Biochemist: The target is a bacterial type II toxin-antitoxin system HicB family antitoxin: MNTLTYKGYCGRFAYDPEADIFHGQVLHLADMITFQGRSIDALKQALADSVEDYLEFCAEEGKTPEKPYSGRFNVRLSPKVHQRIALEAARDGVSLNTWVAQALSKAVARHP

The starting antibody Fv, numbered sequentially along each chain, is: VH: QVQLQESGPGLVKPSQTLSLTCSFSGFSIDSSSSIEGWIRQPSGKGLEWLAYIAGRVLTYYNPSLKSRLTISKDTSKNQVSLKITSVTAADTAVYFCARYRGGRKTYWGQGTLVTVSS VL: DIQMTQSTSSLSASVGDRVTITCRASQRINGALAWYQQKPGKAVKLLIYYASSLQSGVPSRFSGSGSGTDYTLTISSLQQEDFATYFCQQLYTFSFTFGQGTKLEIK

Predicted complex (target, then binder):
């Protein structure tokens, strides 16, 4: 997947053969935040510039910027796994949600 | 402040090429997030988008007029231009330029009337 | 192209009335919708962006609402100067299509 990230905003990009340029758009927002460039370095800078313009617009208008990922999602587990992690969370003195969040944070950190 | 001003010929004869220019002030159109375009409105009718240019080179044309339209951007003059070839009386309208700051907020010029008449 | 439909082409109301104008998109547009006012022979004036955000300088009697495919513009207490044509526009995809317009006439 051809993606770039800036300040938590993830953009997908592709090559446009007619225009001979890479162009992309930030995912999962109502706002159309686009970026384009002829090299990956230019594309990264264009994404940054477009996100900063969006953030500046939000500040000017007194609006809270949308976040492309809420931090909330559903997962389906086997009943056995569900029971096991609930017991682990209880042993650690935390909620199931906290235990899972900590475990996922550790897993993502091992693969930067 | 952001300002947009259309400039056009007023009167054009049938079969000629209509050329329009929009001058922008208060911001630069040389940005990958910058989208500029043209809309027209025949007398007593609705609004019809014509063309948009995103960044310097990405162009989008209304399919019903695509073969007759050319949009271009001159970043050194901070201007966007539209050409419509082979005009007829059906091309008589008020022409507006617009800027879209992403998909959020729009800025419009005051419009310029173009009449196509023999 | 996303088609924008304003099912009412003209609408009559009296000063003081609450008026609702509707706009439907042929697919979901995630609130990327603007409302405009245009008086005869005048420039197009932005009223609402992001479906519900009021443009600076627009009276608070104007409000926008909706989600998905269905959007509305409401004038809570109609004034003499609100006699105009109202357009919606989607800004979700590059074609930025307009509704056909709703002409508001004052009885």
């Amino acid at each position: 997947m051809n993606t770039l990230t800036y300040k938590g905003y993830c953009g997908r990009f592709a090559y446009d053969p007619e225009a001979d340029i890479f162009h992309g758009q930030v995912l999962h927002l109502a706002d159309m935040i686009t970026f384009q460039g002829r090299s990956i370095d230019a594309l990264k800078q264009a994404l940054a510039d477009s996100v900063e313009d969006y953030l500046e617009f939000c500040a000017e208008e007194g609006k809270t910027p949308e976040k492309p990922y809420s931090g909330r999602f559903n997962v389906r587990l086997s009943p056995k796994v569900h029971q096991r992690i609930a017991l682990e969370a209880a042993r650690d003195g935390v909620s199931l949600n906290t235990w899972v969040a900590q475990a996922l944070s550790k897993a993502v950190a091992r693969h930067p | 402040q952001v300002q947009l001003q259309e400039s056009g010929p007023g009167l054009v004869k049938p079969s000629q090429t209509l050329s329009l220019t929009c001058s922008f002030s208060g911001f630069s159109i040389d940005s990958s997030s910058s989208i500029e375009g043209w809309i027209r409105q025949p007398s007593g009718k609705g609004l019809e988008w014509l063309a948009y240019i995103a960044g310097r080179v990405l162009t989008y044309y209304n399919p019903s007029l695509k073969s007759r339209l050319t949009i271009s951007k001159d970043t050194s003059k901070n201007q966007v231009s539209l050409k419509i070839t082979s005009v007829t009386a059906a091309d008589t309208a008020v022409y507006f330029c617009a800027r879209y700051r992403g998909g959020r907020k729009t800025y419009w010029g005051q419009g310029t009337l173009v009449t196509v008449s023999s | 192209d996303i088609q924008m439909t304003q099912s009412t082409s003209s609408l009559s109301a009296s000063v003081g009335d609450r008026v609702t104008i509707t706009c439907r998109a042929s697919q979901r547009i995630n609130g990327a919708l603007a409302w405009y006012q245009q008086k005869p022979g005048k420039a197009v004036k932005l009223l609402i962006y992001y479906a519900s955000s009021l443009q600076s300088g627009v009276p608070s009697r104007f409000s926008g609402s909706g989600s998905g495919t269905d959007y509305t513009l409401t004038i809570s207490s109609l004034q003499q100067e609100d006699f105009a044509t109202y357009f919606c526009q989607q800004l979700y995809t590059f074609s930025f299509t307009f509704g056909q317009g709703t002409k508001l006439e004052i009885k």

Structural biologist: All structures and binding outcomes here are computed, and none has been checked by experiment.

Biochemist: With H: and L: marking the antibody chains and target residues unprefixed, what do H:A54L, H:R101V, H:G103F and L:S53N do?

Structural biologist: H:A54 makes a backbone hydrogen bond to Q36, H:R101 salt-bridges D53 and E60 and touches F57, H:G103 grazes D31 and M32, and L:S53 hydrogen-bonds K63. Predicted binding is greatly reduced. No reliable pose emerges, so the cause is unclear.

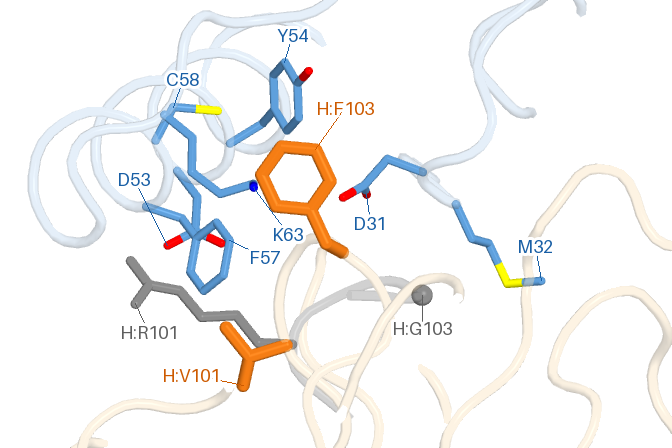
H:G103F and H:R101V overlaid on the earlier pose near D31, D53 and F57, with old side chains gray, new ones orange and target residues blue. Here and below, any dashes link polar atoms that lie close in one sampled model; the text follows the consensus of the predictions, so the two can differ.

Biochemist: What about H:A54L with H:G103A?

Structural biologist: From those same starting contacts, predicted binding is improved, making this the best design so far. H:L54 keeps the Q36 bond and reaches H23, while H:A103 rests against D31 and makes a backbone hydrogen bond to it. Closer packing may outweigh polar contacts lost elsewhere.

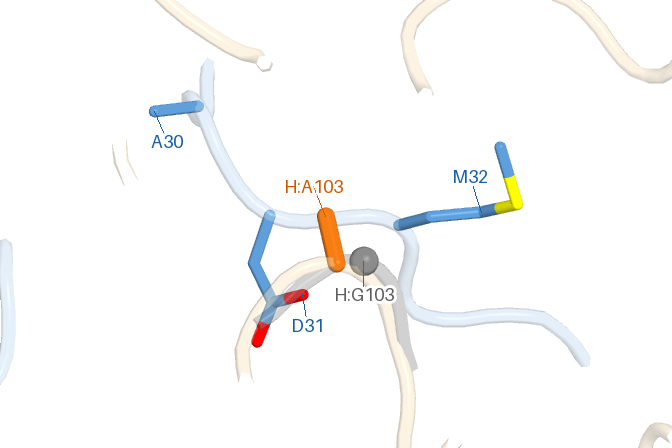
H:G103A beside A30, D31 and M32.

Biochemist: And adding H:S32H, H:L58I, H:G102H and H:A103Y?

Structural biologist: Beforehand, H:S32 bonds to Q36, H:L58 touches D16, A19, I21 and H23, H:G102 grazes D31 and M32, and H:A103 holds D31. Predicted binding is improved, and all four carry forward.

H:H32 meets T34 and A46, and H:I58 covers I21, H23 and Q36. H:H102 hydrogen-bonds D31, D53 and the Y54 backbone, while H:Y103 keeps the D31 bond and adds bonds to Y54 and E66. Both rings pack against Y54 and F57. Polar rings probably suit this patch because they can satisfy acids while covering aromatics.

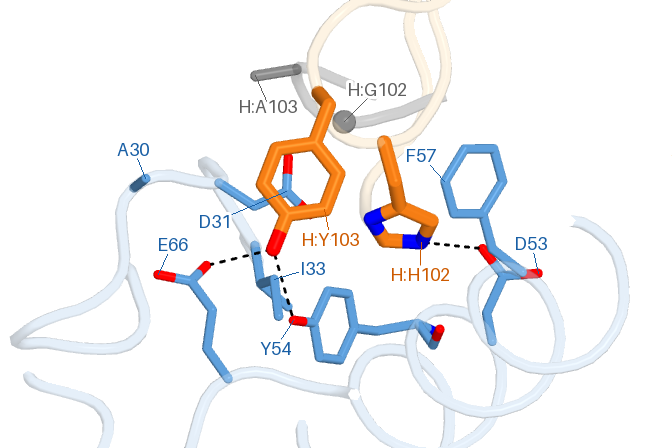
H:G102H and H:A103Y among D31, D53, Y54, F57 and E66.

Biochemist: How do H:V57L, H:R104W, H:K105L and L:Y50W fare?

Structural biologist: H:V57 touches I21, H:R104 grazes M32, H:K105 lies against F57 and salt-bridges E61, and L:Y50 touches A30. Predicted binding is sharply reduced, with no dependable pose. Added bulk or lost positive charge could be responsible.

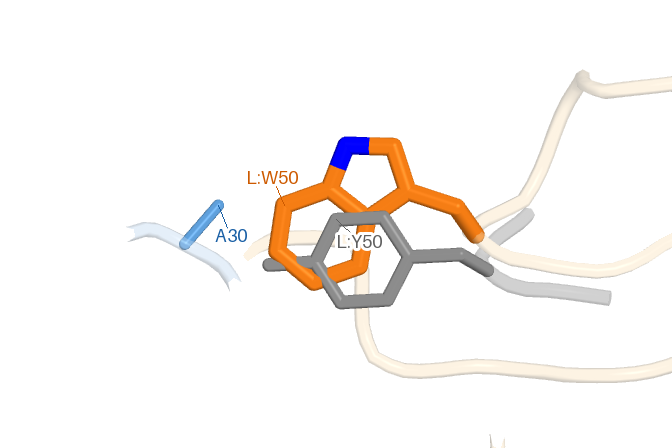
L:Y50W overlaid on the earlier pose beside A30.

Biochemist: What happens with H:H32M, H:S33L, H:Y60V and L:Y49D?

Structural biologist: H:H32 and H:S33 hydrogen-bond T34, H:Y60 brushes H23, and L:Y49 rests on K63. This variant's predicted binding is greatly reduced. The pose shifts, and among the new residues only H:L33 keeps steady contact, with S50 and D53. Losing the links from H:R101 to E60 and H:H102 to D31 may contribute.

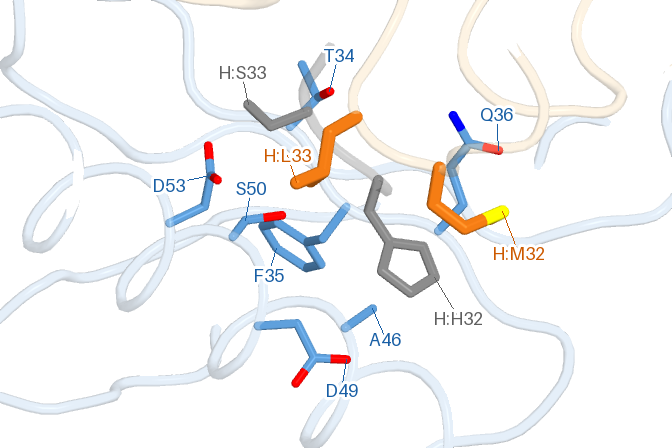
H:S33L and H:H32M near T34, A46, S50 and D53.

Biochemist: And H:G55Q with H:I58Y?

Structural biologist: H:G55 skims Q36, and H:I58 covers I21, H23 and Q36. Predicted binding is essentially unchanged, so neither is kept. H:Q55 packs against Q36 and H:Y58 hydrogen-bonds D16, but H:V57 loses I21, perhaps cancelling the gains.

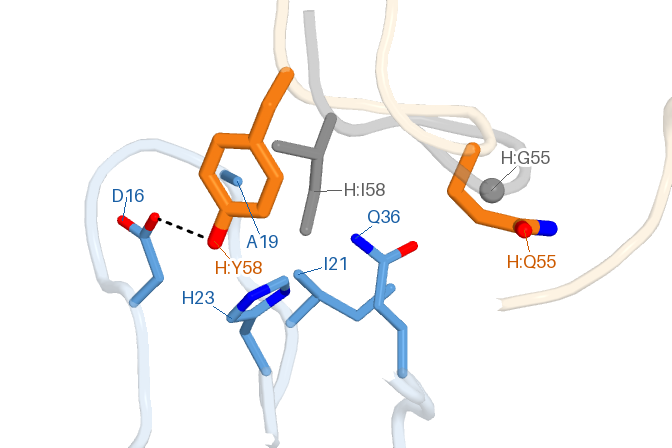
H:I58Y and H:G55Q near D16, H23 and Q36.

Biochemist: What about H:I58L with H:K105Q?

Structural biologist: H:I58 covers that same strand surface, and H:K105 pairs with E61. Predicted binding is strongly reduced. H:L58 retains only H23, H:Q105 retains only F57, and H:S33 loses its T34 bond. Neutral glutamine cannot form a salt bridge, which plausibly compounds the thinner packing.

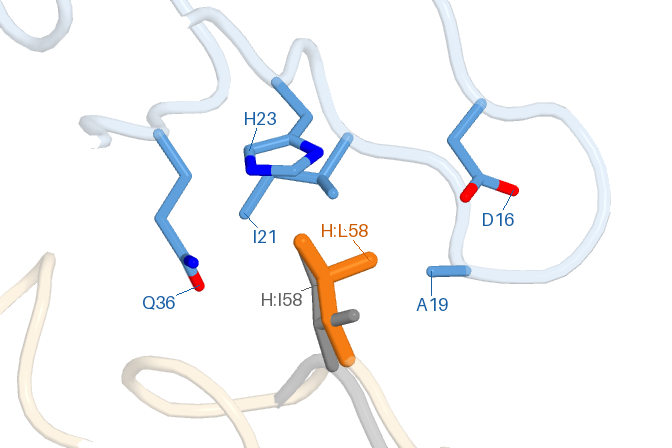
H:I58L near I21, H23 and Q36.

Biochemist: How about H:G55N and L:Y92I?

Structural biologist: H:G55 skims Q36, while L:Y92 has no stable target contact. Here predicted binding is reduced. H:N55 meets Q36 and L:I92 stays unengaged. The cost may lie elsewhere, as H:I58 loses I21 and Q36 and H:R101 loses E60.

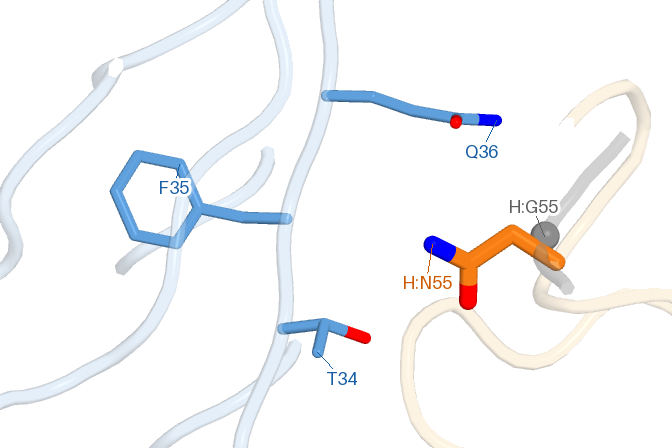
H:G55N beside T34, F35 and Q36.

Biochemist: What follows from H:S33L, H:I58L, H:Y60W and H:R101T?

Structural biologist: H:S33 bonds to the T34 backbone, H:I58 and H:Y60 border H23, and H:R101 bridges D53 and E60. Predicted binding is greatly reduced. Without a trustworthy pose, no single swap can be blamed.

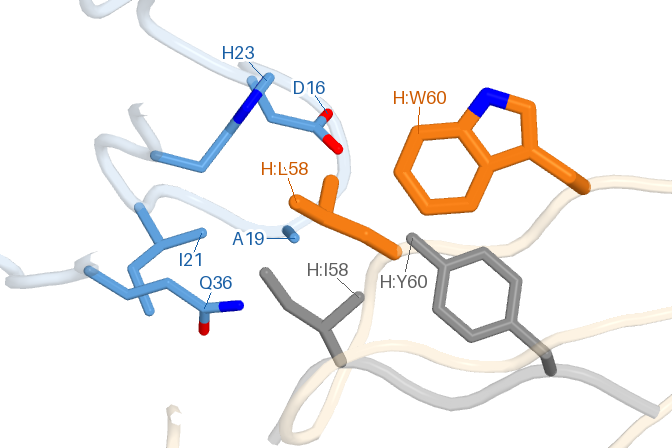
H:I58L and H:Y60W near I21, H23 and Q36.

Biochemist: And L:Y49L with L:S53R?

Structural biologist: L:Y49 packs against K63, and L:S53 hydrogen-bonds it. The pair leaves predicted binding much reduced. The pose is uncertain, though arginine beside K63 might be repelled.

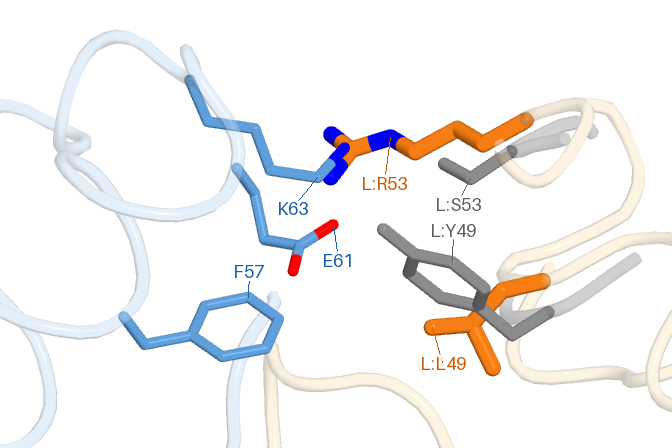
L:S53R and L:Y49L overlaid on the earlier pose near F57, E61 and K63.

Biochemist: What about H:K105Q with L:Y50I?

Structural biologist: H:K105 contacts E61 and F57, and L:Y50 touches A30. Again predicted binding is greatly reduced. H:Q105 keeps only F57, L:I50 hardly reaches A30, and the hydrogen bonds from H:H102 to D31 and H:Y103 to E66 disappear. This and the earlier H:K105Q variant suggest the lysine matters, though neither isolates it.

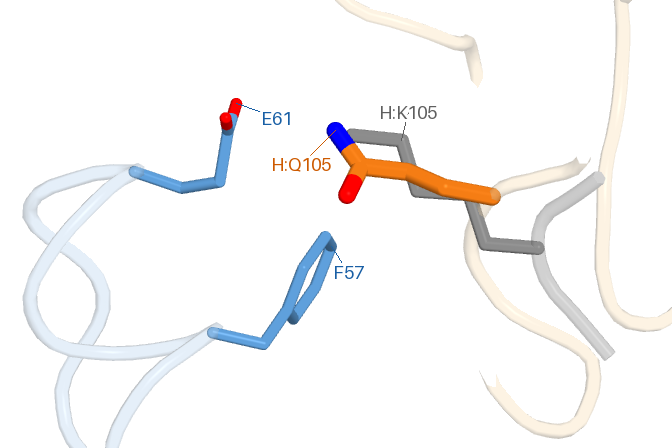
H:K105Q near F57 and E61, with the old binder overlaid on the new pose.

Biochemist: How do H:H32S, H:L54A, H:I58L and L:F94G compare?

Structural biologist: H:H32 contacts T34 and A46, H:L54 and H:I58 meet Q36, and L:F94 touches M32. Predicted binding is about unchanged, and the best design so far stands. H:S32 hydrogen-bonds S50, H:A54 and H:L58 still meet Q36, and L:G94 loses steady contact. Since the heavy swaps restore starting residues, the earlier gains probably rest mainly on H:H102 and H:Y103.

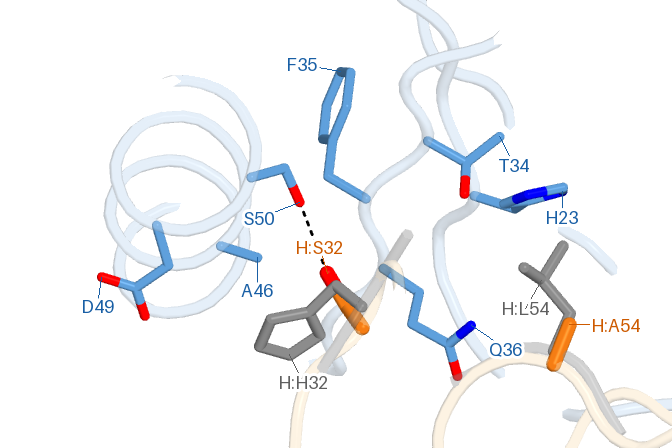
H:H32S and H:L54A near T34, Q36 and S50.

Biochemist: What do H:R101K and H:K105G do?

Structural biologist: Both old residues touch F57, with H:R101 bridging D53 and E60 and H:K105 pairing with E61. Predicted binding is sharply reduced, and no clear pose forms. Glycine has no side chain to reach E61 and may loosen the loop.

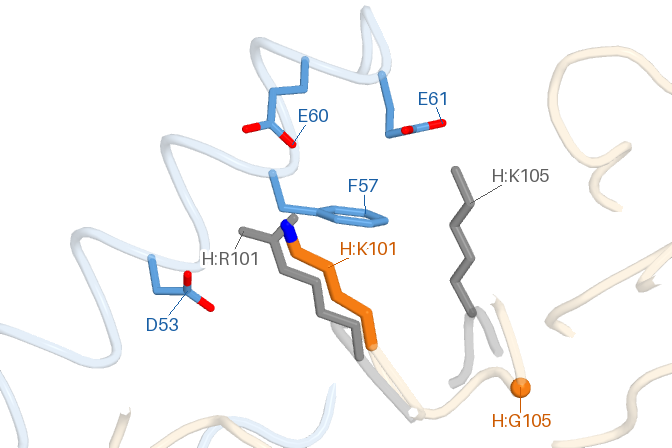
H:R101K and H:K105G overlaid on the earlier pose near D53, F57, E60 and E61.

Biochemist: And L:Y50F with L:F94Y?

Structural biologist: L:Y50 touches A30, and L:F94 touches M32. Predicted binding is improved, and both swaps join the best design so far. L:F50 stays on A30, while L:Y94 only brushes T34. The contacts do not explain the gain.

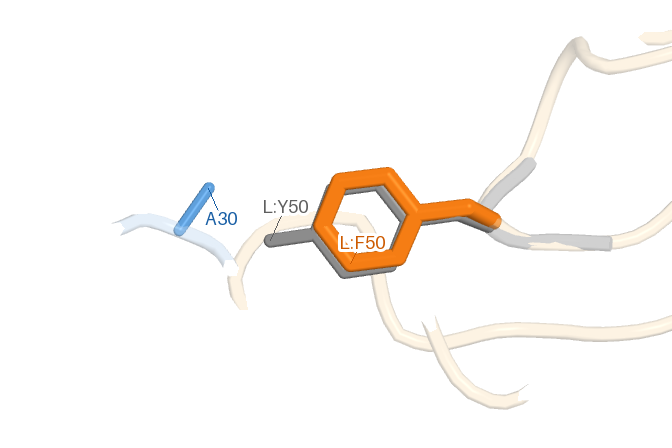
L:Y50F beside A30.

Biochemist: What about H:I58Q with H:R101T?

Structural biologist: H:I58 covers I21, H23 and Q36, and H:R101 bridges D53 and E60. These swaps leave predicted binding roughly unchanged and are not kept. H:Q58 hydrogen-bonds D16 and H23, while H:T101 merely grazes F57. The new bonds may compensate, or the arginine's salt bridges may contribute little.

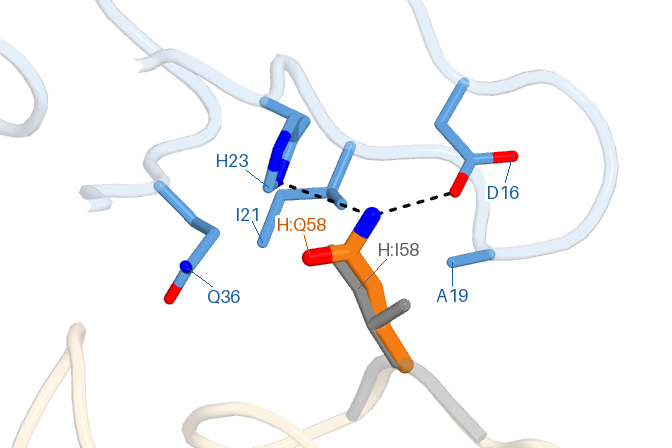
H:I58Q near D16, I21 and H23.

Biochemist: How do H:V57M and H:R101K fare?

Structural biologist: H:V57 touches I21, and H:R101 holds D53, E60 and F57. With predicted binding about unchanged, neither carries forward. H:M57 meets R38 instead, and H:K101 keeps D53 and F57, suggesting the E60 bridge is dispensable.

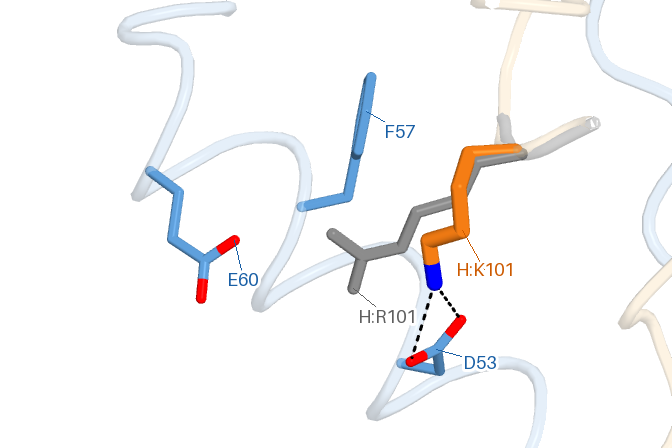
H:R101K near D53, F57 and E60.

Biochemist: And H:H102V with H:R104Y?

Structural biologist: H:H102 hydrogen-bonds D31, D53 and Y54, and H:R104 rests against M32. Predicted binding is strongly reduced. The pose shifts, with H:V102 against D53 and Y54 and H:Y104 skimming M32 and T34. Valine's side chain cannot hydrogen-bond, a likely part of the cost.

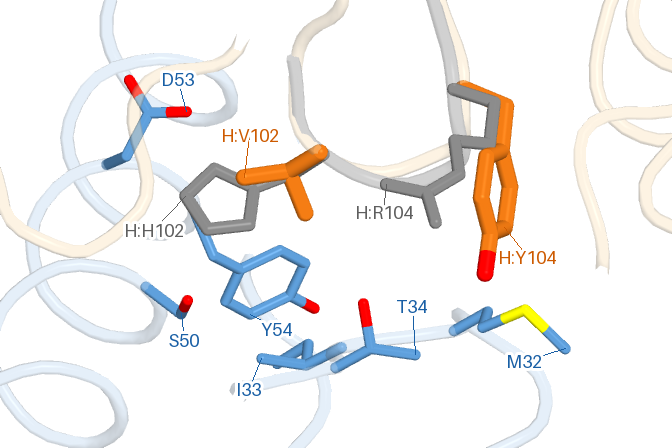
H:H102V and H:R104Y near M32, D53 and Y54, with the old binder overlaid on the new pose.

Biochemist: What happens with H:H32Y, H:S33Q, H:Y60L and H:Y103H?

Structural biologist: H:H32 and H:S33 bond to T34, H:Y60 brushes H23, and H:Y103 bonds to D31, Y54 and E66. Together the swaps leave predicted binding greatly reduced. H:Y32 meets Q36, H:Q33 meets S50, and H:L60 has no lasting contact. H:H103 keeps the D31 bond but loses Y54 and E66, while H:H102 loses D31. That thinner network probably contributes.

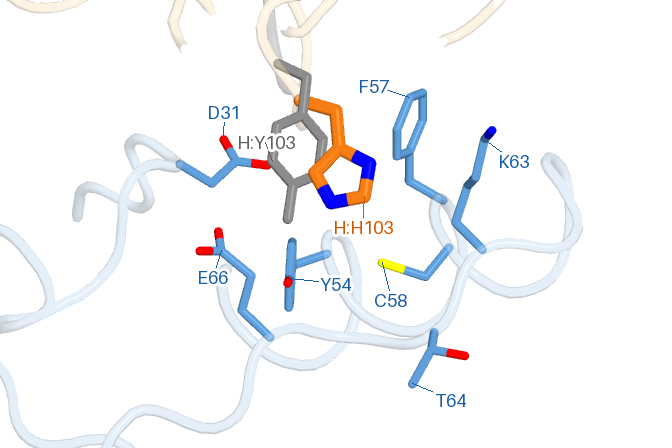
H:Y103H near D31, Y54, F57 and E66.

Biochemist: Which design is best overall?

Structural biologist: The variant that adds L:Y50F and L:F94Y, with a confidently modelled interface and predicted binding greatly improved over the start: VH: QVQLQESGPGLVKPSQTLSLTCSFSGFSIDSHSSIEGWIRQPSGKGLEWLAYILGRVITYYNPSLKSRLTISKDTSKNQVSLKITSVTAADTAVYFCARYRHYRKTYWGQGTLVTVSS VL: DIQMTQSTSSLSASVGDRVTITCRASQRINGALAWYQQKPGKAVKLLIYFASSLQSGVPSRFSGSGSGTDYTLTISSLQQEDFATYFCQQLYTYSFTFGQGTKLEIK

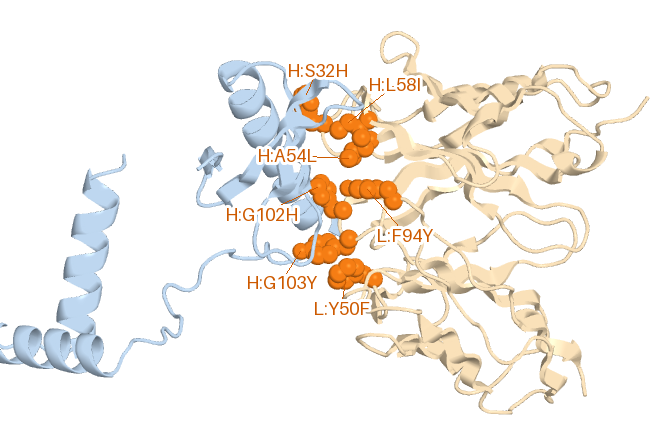
The whole final complex, with the target pale blue, the binder pale orange and side chains differing from the start as orange spheres.

Biochemist: What does this target want from a binder?

Structural biologist: The predictions favor hydrogen-bonding rings in CDR-H3, with H:H102 and H:Y103 covering Y54 and F57 while engaging D31, D53 and E66. They also favor positive H:K105 beside E61, small polar H:S33 at T34, and aromatic L:Y49 and L:F50 against K63 and A30. H:32, H:58 and H:101 tolerate some alternatives. Although no swap is tested alone, the predictions argue against removing the H:105 charge, enlarging H:33, or replacing the rings at H:102, H:103 or L:49.